Engineer: The target is the polar-differentiation response regulator DivK from Chloroflexota: MILDKKRIFYFEDDPRNRAIAQMILEHSGAVFGFDRWGSANGIMRLLGFAPIDMILLDLMYPNNVTGYDILRMIKAEPALAGIPVVAVSAADAASEIPKARAAGFSGYIAKPIDMRLFPKQLAEILNHQQVWHGR

The starting design is a 71-residue minibinder: ALAEIARRAERLGERLVRRRERESEGVSQAELESLDDATQDLVRFVARATKGNPALYERALSRIQEILARQ

Here is the predicted structure of the unmutated complex.
Amino acid sequence: MILDKKRIFYFEDDPRNRAIAQMILEHSGAVFGFDRWGSANGIMRLLGFAPIDMILLDLMYPNNVTGYDILRMIKAEPALAGIPVVAVSAADAASEIPKARAAGFSGYIAKPIDMRLFPKQLAEILNHQQVWHGR
Amino acid sequence: ALAEIARRAERLGERLVRRRERESEGVSQAELESLDDATQDLVRFVARATKGNPALYERALSRIQEILARQ
């Protein structure tokens, strides 16, 4: 399995998007964790999931929180700073990809995720390949 | 198995529509947890129902995405 035993954590408020991602990734062998960011203990949830191979972030959250805010918090935590963080977003890819690259995301994948491509895209990022996929 | 998976996805989708219609009334933490539990039940059922059959799993996931997108 292409993601065998990889530990992947996804911040996503929409339970539909979480369930679809979980089914795709667990079918590819991953160990899946998730939370809504509205949780008061988001960074603590990540630390409790360690060791972490990859973090997936939606870019848009309620109350004017963005995936860029969350990325900054992750990078400020020494135990998490080295983990690749991948944007998964419905935002306009042409305008968003340059911002995501400059902010230090390790990749970008446009929603809706493709069940055949998504595991391969993540595996490529884990293998230090460039994945900046617009729709 | 596809028919039962589809029925479960339809029921979950209906709950999610009803929740959105009630958002102005507020949604308790207990309701959010119940929706998360229902979602995990679907994920677990699909895994069990498609065990050892990758082609069936792919058809099931495609069908679930289609059903849930209609909301």

How does it sit?

Analyst: Every structure and every effect on binding here is computed, not measured. The binder lies against the target mainly through its second and third helices. On helix 2, D36 forms salt bridges with target R18 and R36, Q40 hydrogen-bonds to target Q22, and V43 and V46 rest on target M23. On helix 3, Y57, L61 and I64 also gather around target M23, E58 pairs with target R116, and L68 meets target R16. Helix 1 brings L16 and R20 near that same R16.

Engineer: Assess whether T39S, on helix 2, damages binding.

Analyst: It doesn't; predicted binding is stable. Threonine packs against target A19, while serine, a methyl group smaller, hydrogen-bonds to the backbone of target P15. One contact may make up for the other. The parent sequence, our best so far, keeps T39.

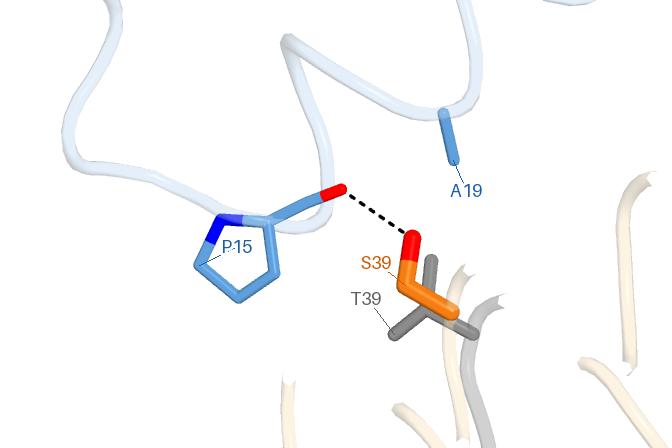
T39S is shown beside target P15 and A19, with the old side chain gray, the new one orange and target residues blue. Dashes in these pictures mark polar contacts in a single prediction; only those that persist from model to model count as bonds in the text.

Engineer: Up, down, or flat: binding after L61I, on helix 3?

Analyst: Up, in the prediction. Both side chains touch target M23, I24 and M115, and binder I64 now also reaches target I20. Branching closer to the backbone may fit this hydrophobic patch better. L61I joins the parent sequence.

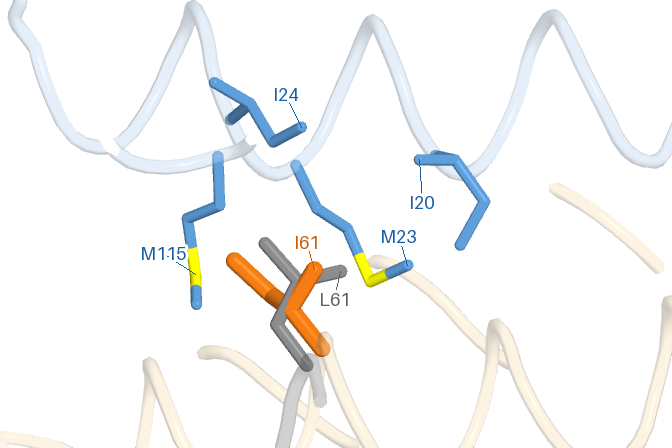
L61I is shown with target I20, M23, I24 and M115.

Engineer: What's the likely effect of Q65D, one turn along?

Analyst: Likely a large loss in binding. In the parent sequence, Q65 lies against target I20 and hydrogen-bonds to the backbone of target I113. The variant cannot be placed reliably, so its contacts are unknown. Aspartate is shorter, cannot donate that bond and would bring charge to a hydrophobic surface, any of which might matter. Q65 stays.

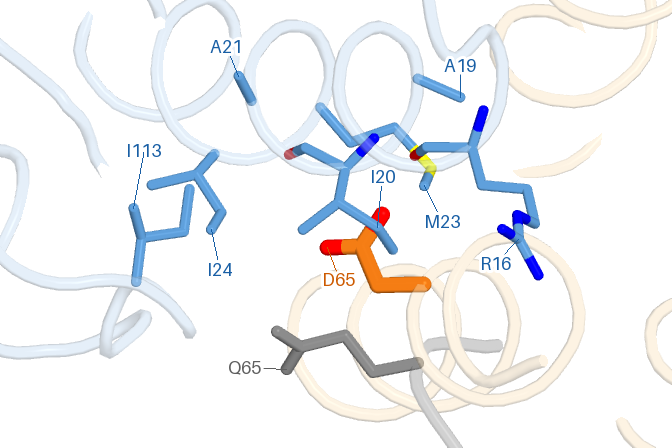
Q65D is laid onto the earlier design's pose, near target I20, M23, I24 and I113.

Engineer: Tell me if I64M compromises binding.

Analyst: No, modelled binding is intact. Isoleucine touches target I20 and M23, whereas methionine touches only the latter, and binder Y57 loses its contacts with target M23. A flexible hydrophobic side chain seems adequate here, but the parent sequence keeps I64.

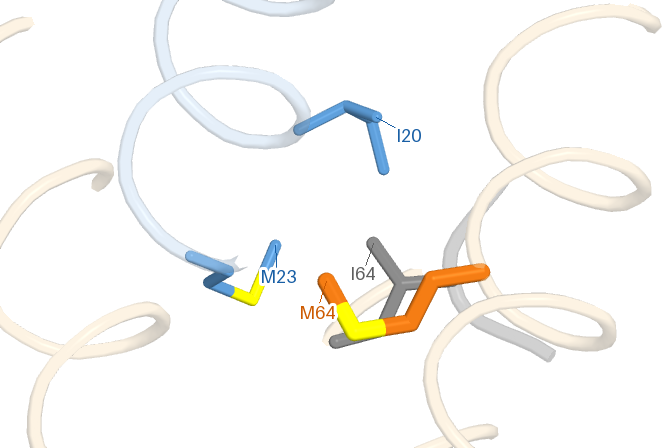
I64M is shown with target I20 and M23.

Engineer: Assess whether I61Y damages binding.

Analyst: It doesn't; binding is predicted to hold. The ring keeps isoleucine's contacts with target M23, I24 and M115 and adds target I20. Around it, binder Y57 trades packing on target M23 for M115, I64 loses target I20, and Q65 loses its hydrogen bond. Gains and losses may cancel, and I61 stays.

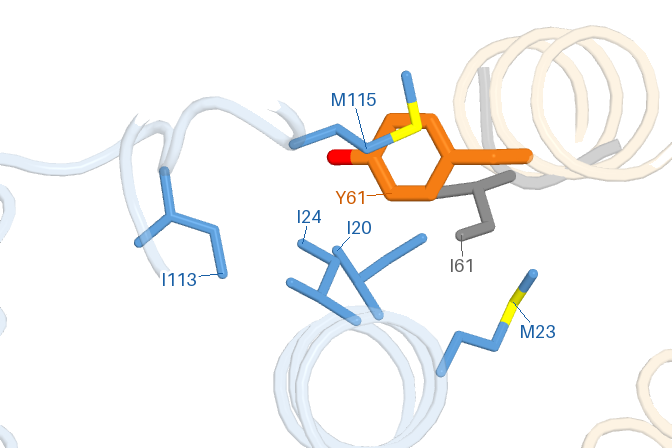
I61Y is shown with target I20, M23, I24, I113 and M115.

Engineer: Up, down, or flat after L68D, near the end of helix 3?

Analyst: Down, by the prediction. Leucine packs against target R16, with a backbone hydrogen bond as well. Aspartate keeps the packing and swaps that bond for a salt bridge, but the binder shifts: L32 leaves target R36, and Y57 loses its bond to the backbone of target M23. The charge pair apparently cannot replace what leucine provides, and the edit is dropped.

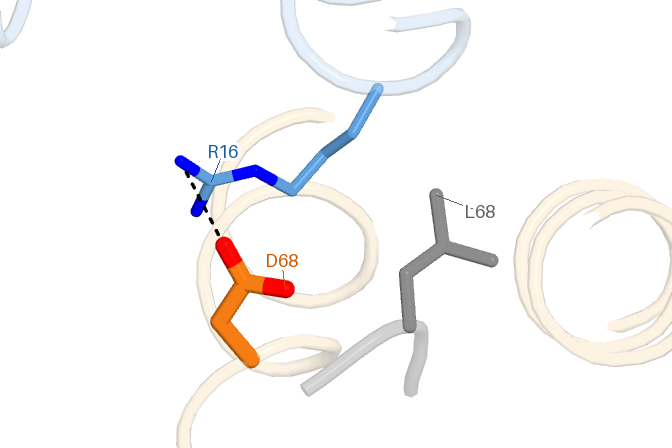
L68D is shown by target R16, with the old binder laid onto the new pose.

Engineer: What's the likely effect of I61F with L68E?

Analyst: Likely a large loss in binding. The parent sequence has I61 on the hydrophobic patch and L68 on target R16, but the variant gives no trustworthy arrangement to compare. The ring might crowd the patch, or glutamate might share aspartate's trouble at 68. Neither edit can be blamed alone, and neither is kept.

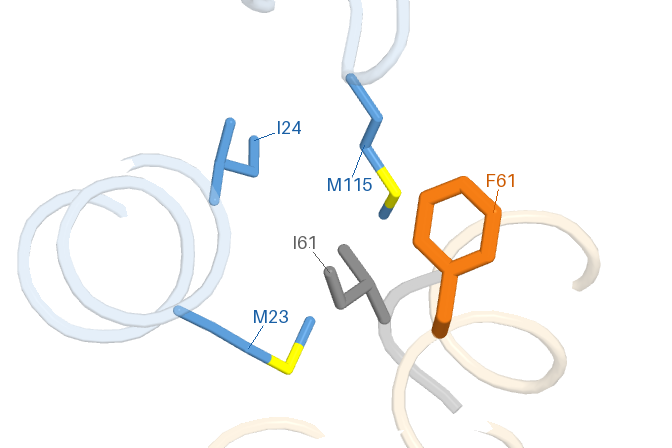
I61F is shown with target M23, I24 and M115.

Engineer: Tell me if P54E, early in helix 3, compromises binding.

Analyst: It doesn't; it strengthens predicted binding. Proline only grazes target H27, while glutamate reaches it with a hydrogen bond. That polar contact may explain the gain, even though binder Y57 lets go of target M23. P54E enters the parent sequence.

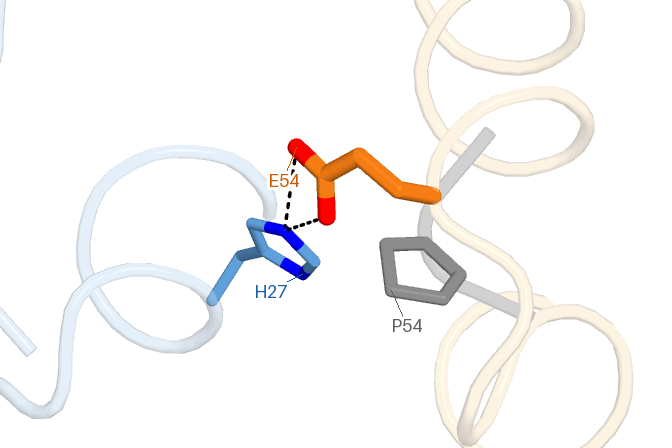
P54E is shown with target H27.

Engineer: Assess whether E54I with Y57N damages binding.

Analyst: It does; predicted binding suffers badly. Both original residues engage target H27, E54 by a hydrogen bond and Y57 by packing. Isoleucine cannot make that bond and asparagine lacks the ring, so this end of the interface may lose its hold. With no dependable structure for the variant, that remains an inference. Both edits are dropped.

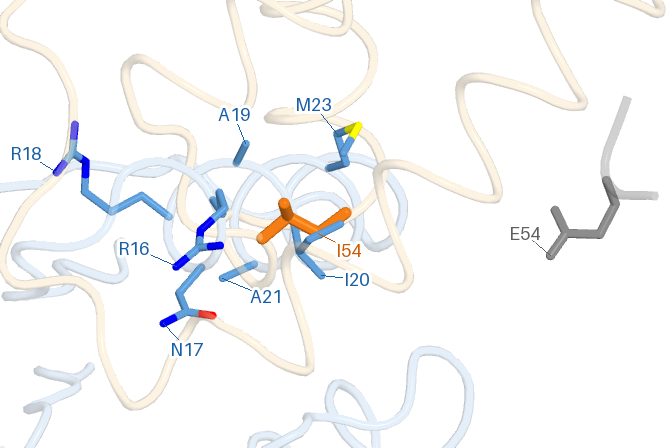
E54I is laid onto the earlier design's pose, with target residues including R16, A19, I20 and M23.

Engineer: Up, down, or flat after R20E, on helix 1?

Analyst: Flat, as computed. Binder R20 sits close to the like charge of target R16, and glutamate turns that into a salt bridge. However, binder L68 loses its backbone hydrogen bond to the same arginine, perhaps offsetting the benefit. R20 stays.

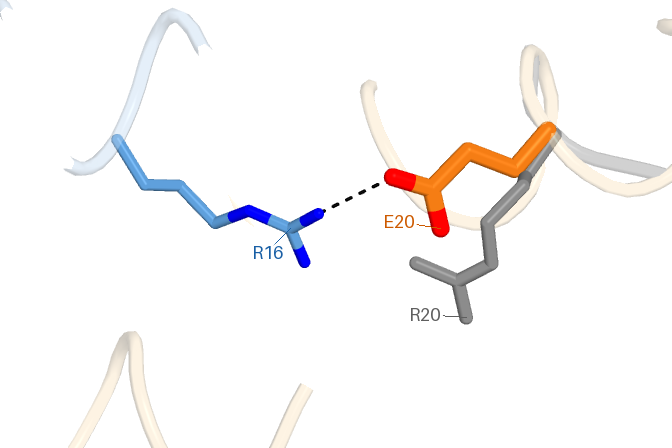
R20E is shown with target R16.

Engineer: What's the likely effect of Y57F?

Analyst: Likely no real change. Phenylalanine keeps the contact with target H27 and adds target M23. Binder E54 also packs against that histidine, while I64 loses target I20. The hydroxyl appears dispensable, though the parent sequence retains Y57.

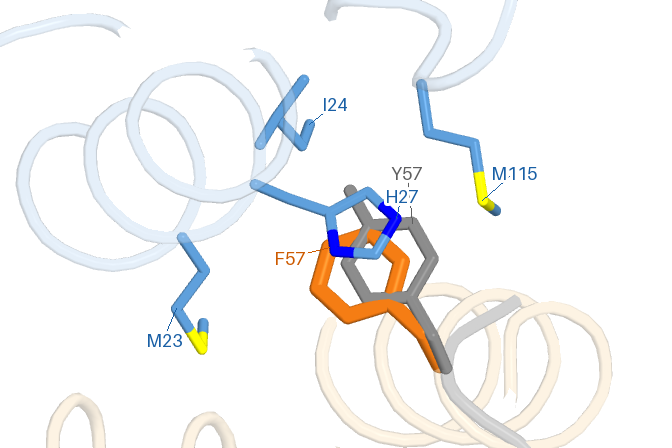
Y57F is shown with target M23, I24, H27 and M115.

Engineer: Tell me if I61Y compromises binding now that E54 is present.

Analyst: Yes, predicted binding is compromised. Tyrosine again adds target I20, while I64 loses that contact and Q65 loses its bond to target I113. This time binder V46 also comes off target M23, although Y57 gains contacts with target M115 and the M23 backbone. The ring may displace its neighbours, at a cost that depends on the surrounding sequence. I61 stays.

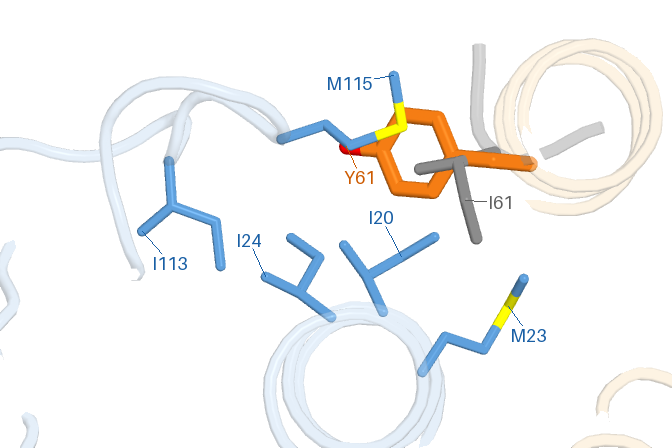
I61Y is shown among target I20, M23, I24, I113 and M115.

Engineer: Assess whether S62V, next door, damages binding.

Analyst: It doesn't; modelled binding is stable. Serine and valine both merely brush target M115, so the extra hydrophobic bulk probably has little to work with. The edit is not carried forward.

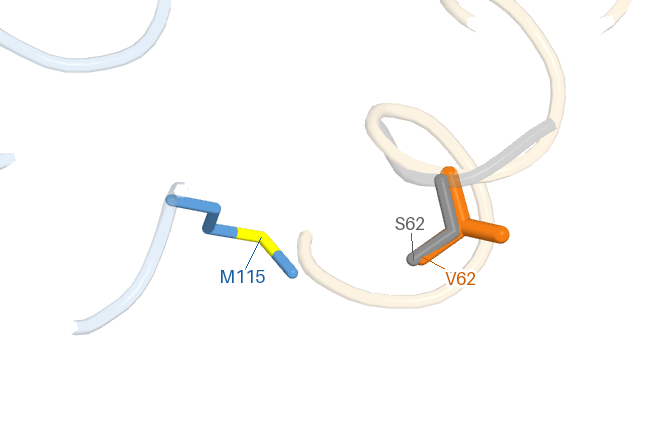
S62V is shown with target M115.

Engineer: Up, down, or flat after Q29D, early in helix 2?

Analyst: Flat, in the prediction. Glutamine hardly reaches target R36, and aspartate makes no lasting contact despite its complementary charge. Binder I64 also loses target I20. Position 29 seems too peripheral to matter much, and Q29 stays.

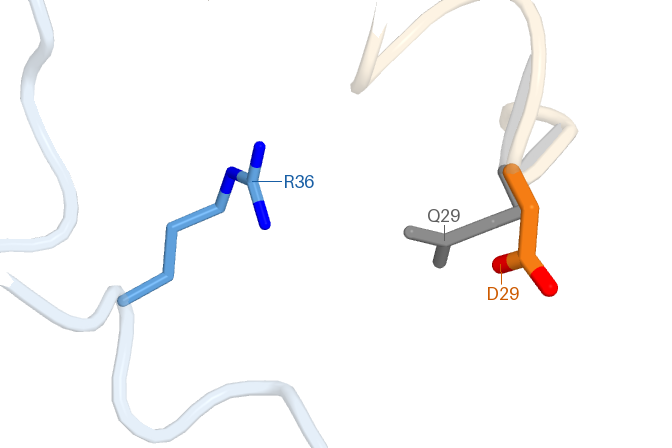
Q29D is shown with target R36.

Engineer: What's the likely effect of L16E with L68W?

Analyst: Likely a gain in binding. Tryptophan gives up leucine's backbone hydrogen bond but spreads across target R16, A19 and I20. On helix 1, E16 keeps leucine's packing against target P15 and R16, although it sits near the like charge of target D14. Binder R19 and R20 both gain salt bridges to target D13, with R19 also approaching the positive target R36. The broader packing and new bridges could both help, but neither edit is isolated. Both join the parent sequence.

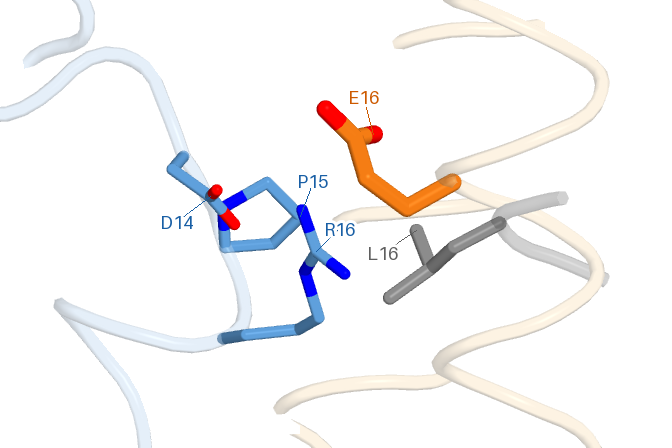
L16E is shown with target D14, P15 and R16.

Engineer: Tell me if Y57F with E58Y compromises binding.

Analyst: No, binding is expected to stay intact. F57 keeps target H27 and adds target M23. Y58 still touches target M115 and replaces glutamate's salt bridge to target R116 with packing, while binder R20 gains packing against target D14. Added surface contact may compensate for the lost charge pair. Neither edit is kept.

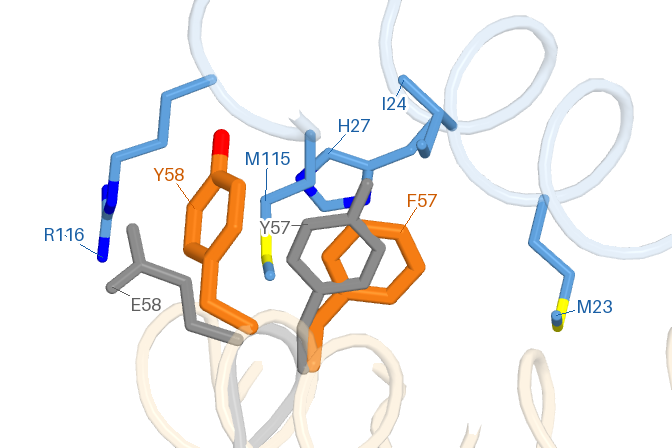
Y57F and E58Y are shown with target M23, I24, H27, M115 and R116.

Engineer: Assess whether D36S with E54P damages binding.

Analyst: It doesn't; computed binding is stable. Serine gives up the salt bridges to target R18 and R36, and proline loses the bond to target H27. Binder R19 also loses its bridge to target D13, and L35 and T39 leave target P15. The contacts don't explain this result, especially given the earlier gain from P54E. The parent sequence is unchanged.

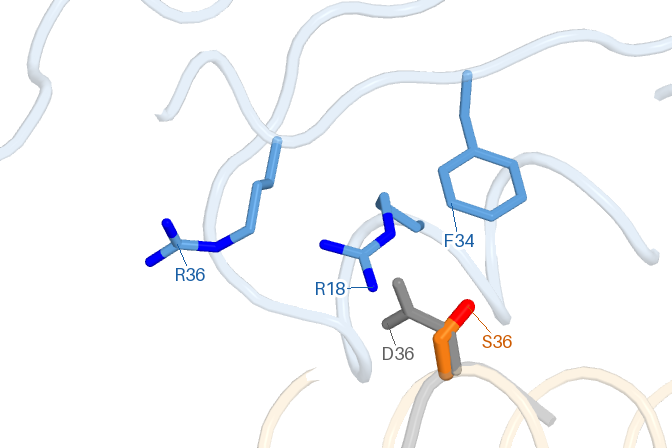
D36S is shown with target R18, F34 and R36.

Engineer: Up, down, or flat after W68F?

Analyst: Flat, as modelled. The smaller ring still covers target R16 and I20 but misses target A19, and binder L35 loses target P15. Either aromatic side chain seems to serve, and W68 stays.

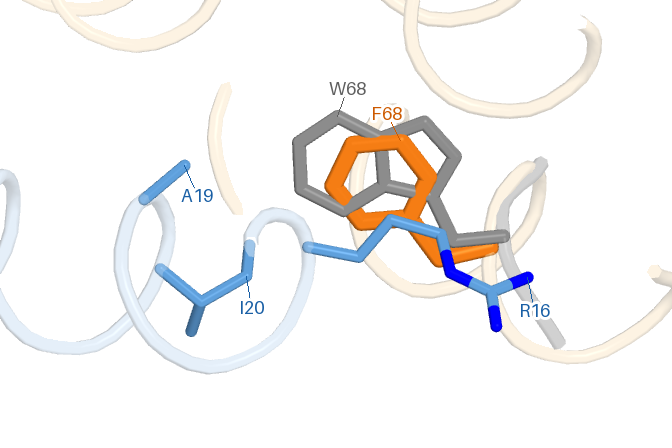
W68F is shown with target R16, A19 and I20.

Engineer: Which design comes out best overall?

Analyst: The one carrying L16E, P54E, L61I and L68W, which is predicted to bind far better than the start, with a confidently modelled interface: ALAEIARRAERLGEREVRRRERESEGVSQAELESLDDATQDLVRFVARATKGNEALYERAISRIQEIWARQ

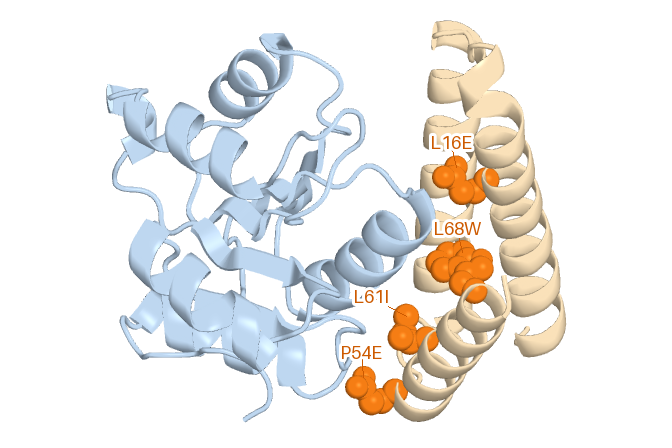
The whole final complex is shown with the target pale blue, the binder pale orange and the side chains that differ from the start as orange spheres.

Engineer: So what does this target want from a binder?

Analyst: The predictions favor hydrophobic cover over target A19, I20, M23, I24 and M115, supplied by binder V43, V46, I61, I64 and W68. Isoleucine does best among the residues tried at 61, position 64 accepts methionine, and 68 suits tryptophan or phenylalanine. Beside them, the predictions favor glutamine at 65, reaching the backbone of target I113, and an aromatic ring at 57 against target H27.

The polar rim looks more forgiving. Glutamate at 54 helps when introduced, though it can later be removed along with D36 at no clear cost. The best design pairs binder R19 and R20 with target D13, D36 with target R18 and R36, and E58 with target R116, yet adding a salt bridge does not by itself ensure a predicted gain. The things to avoid are aspartate at 65 or 68, tyrosine at 61, which is neutral at best, and the combinations I61F with L68E and E54I with Y57N.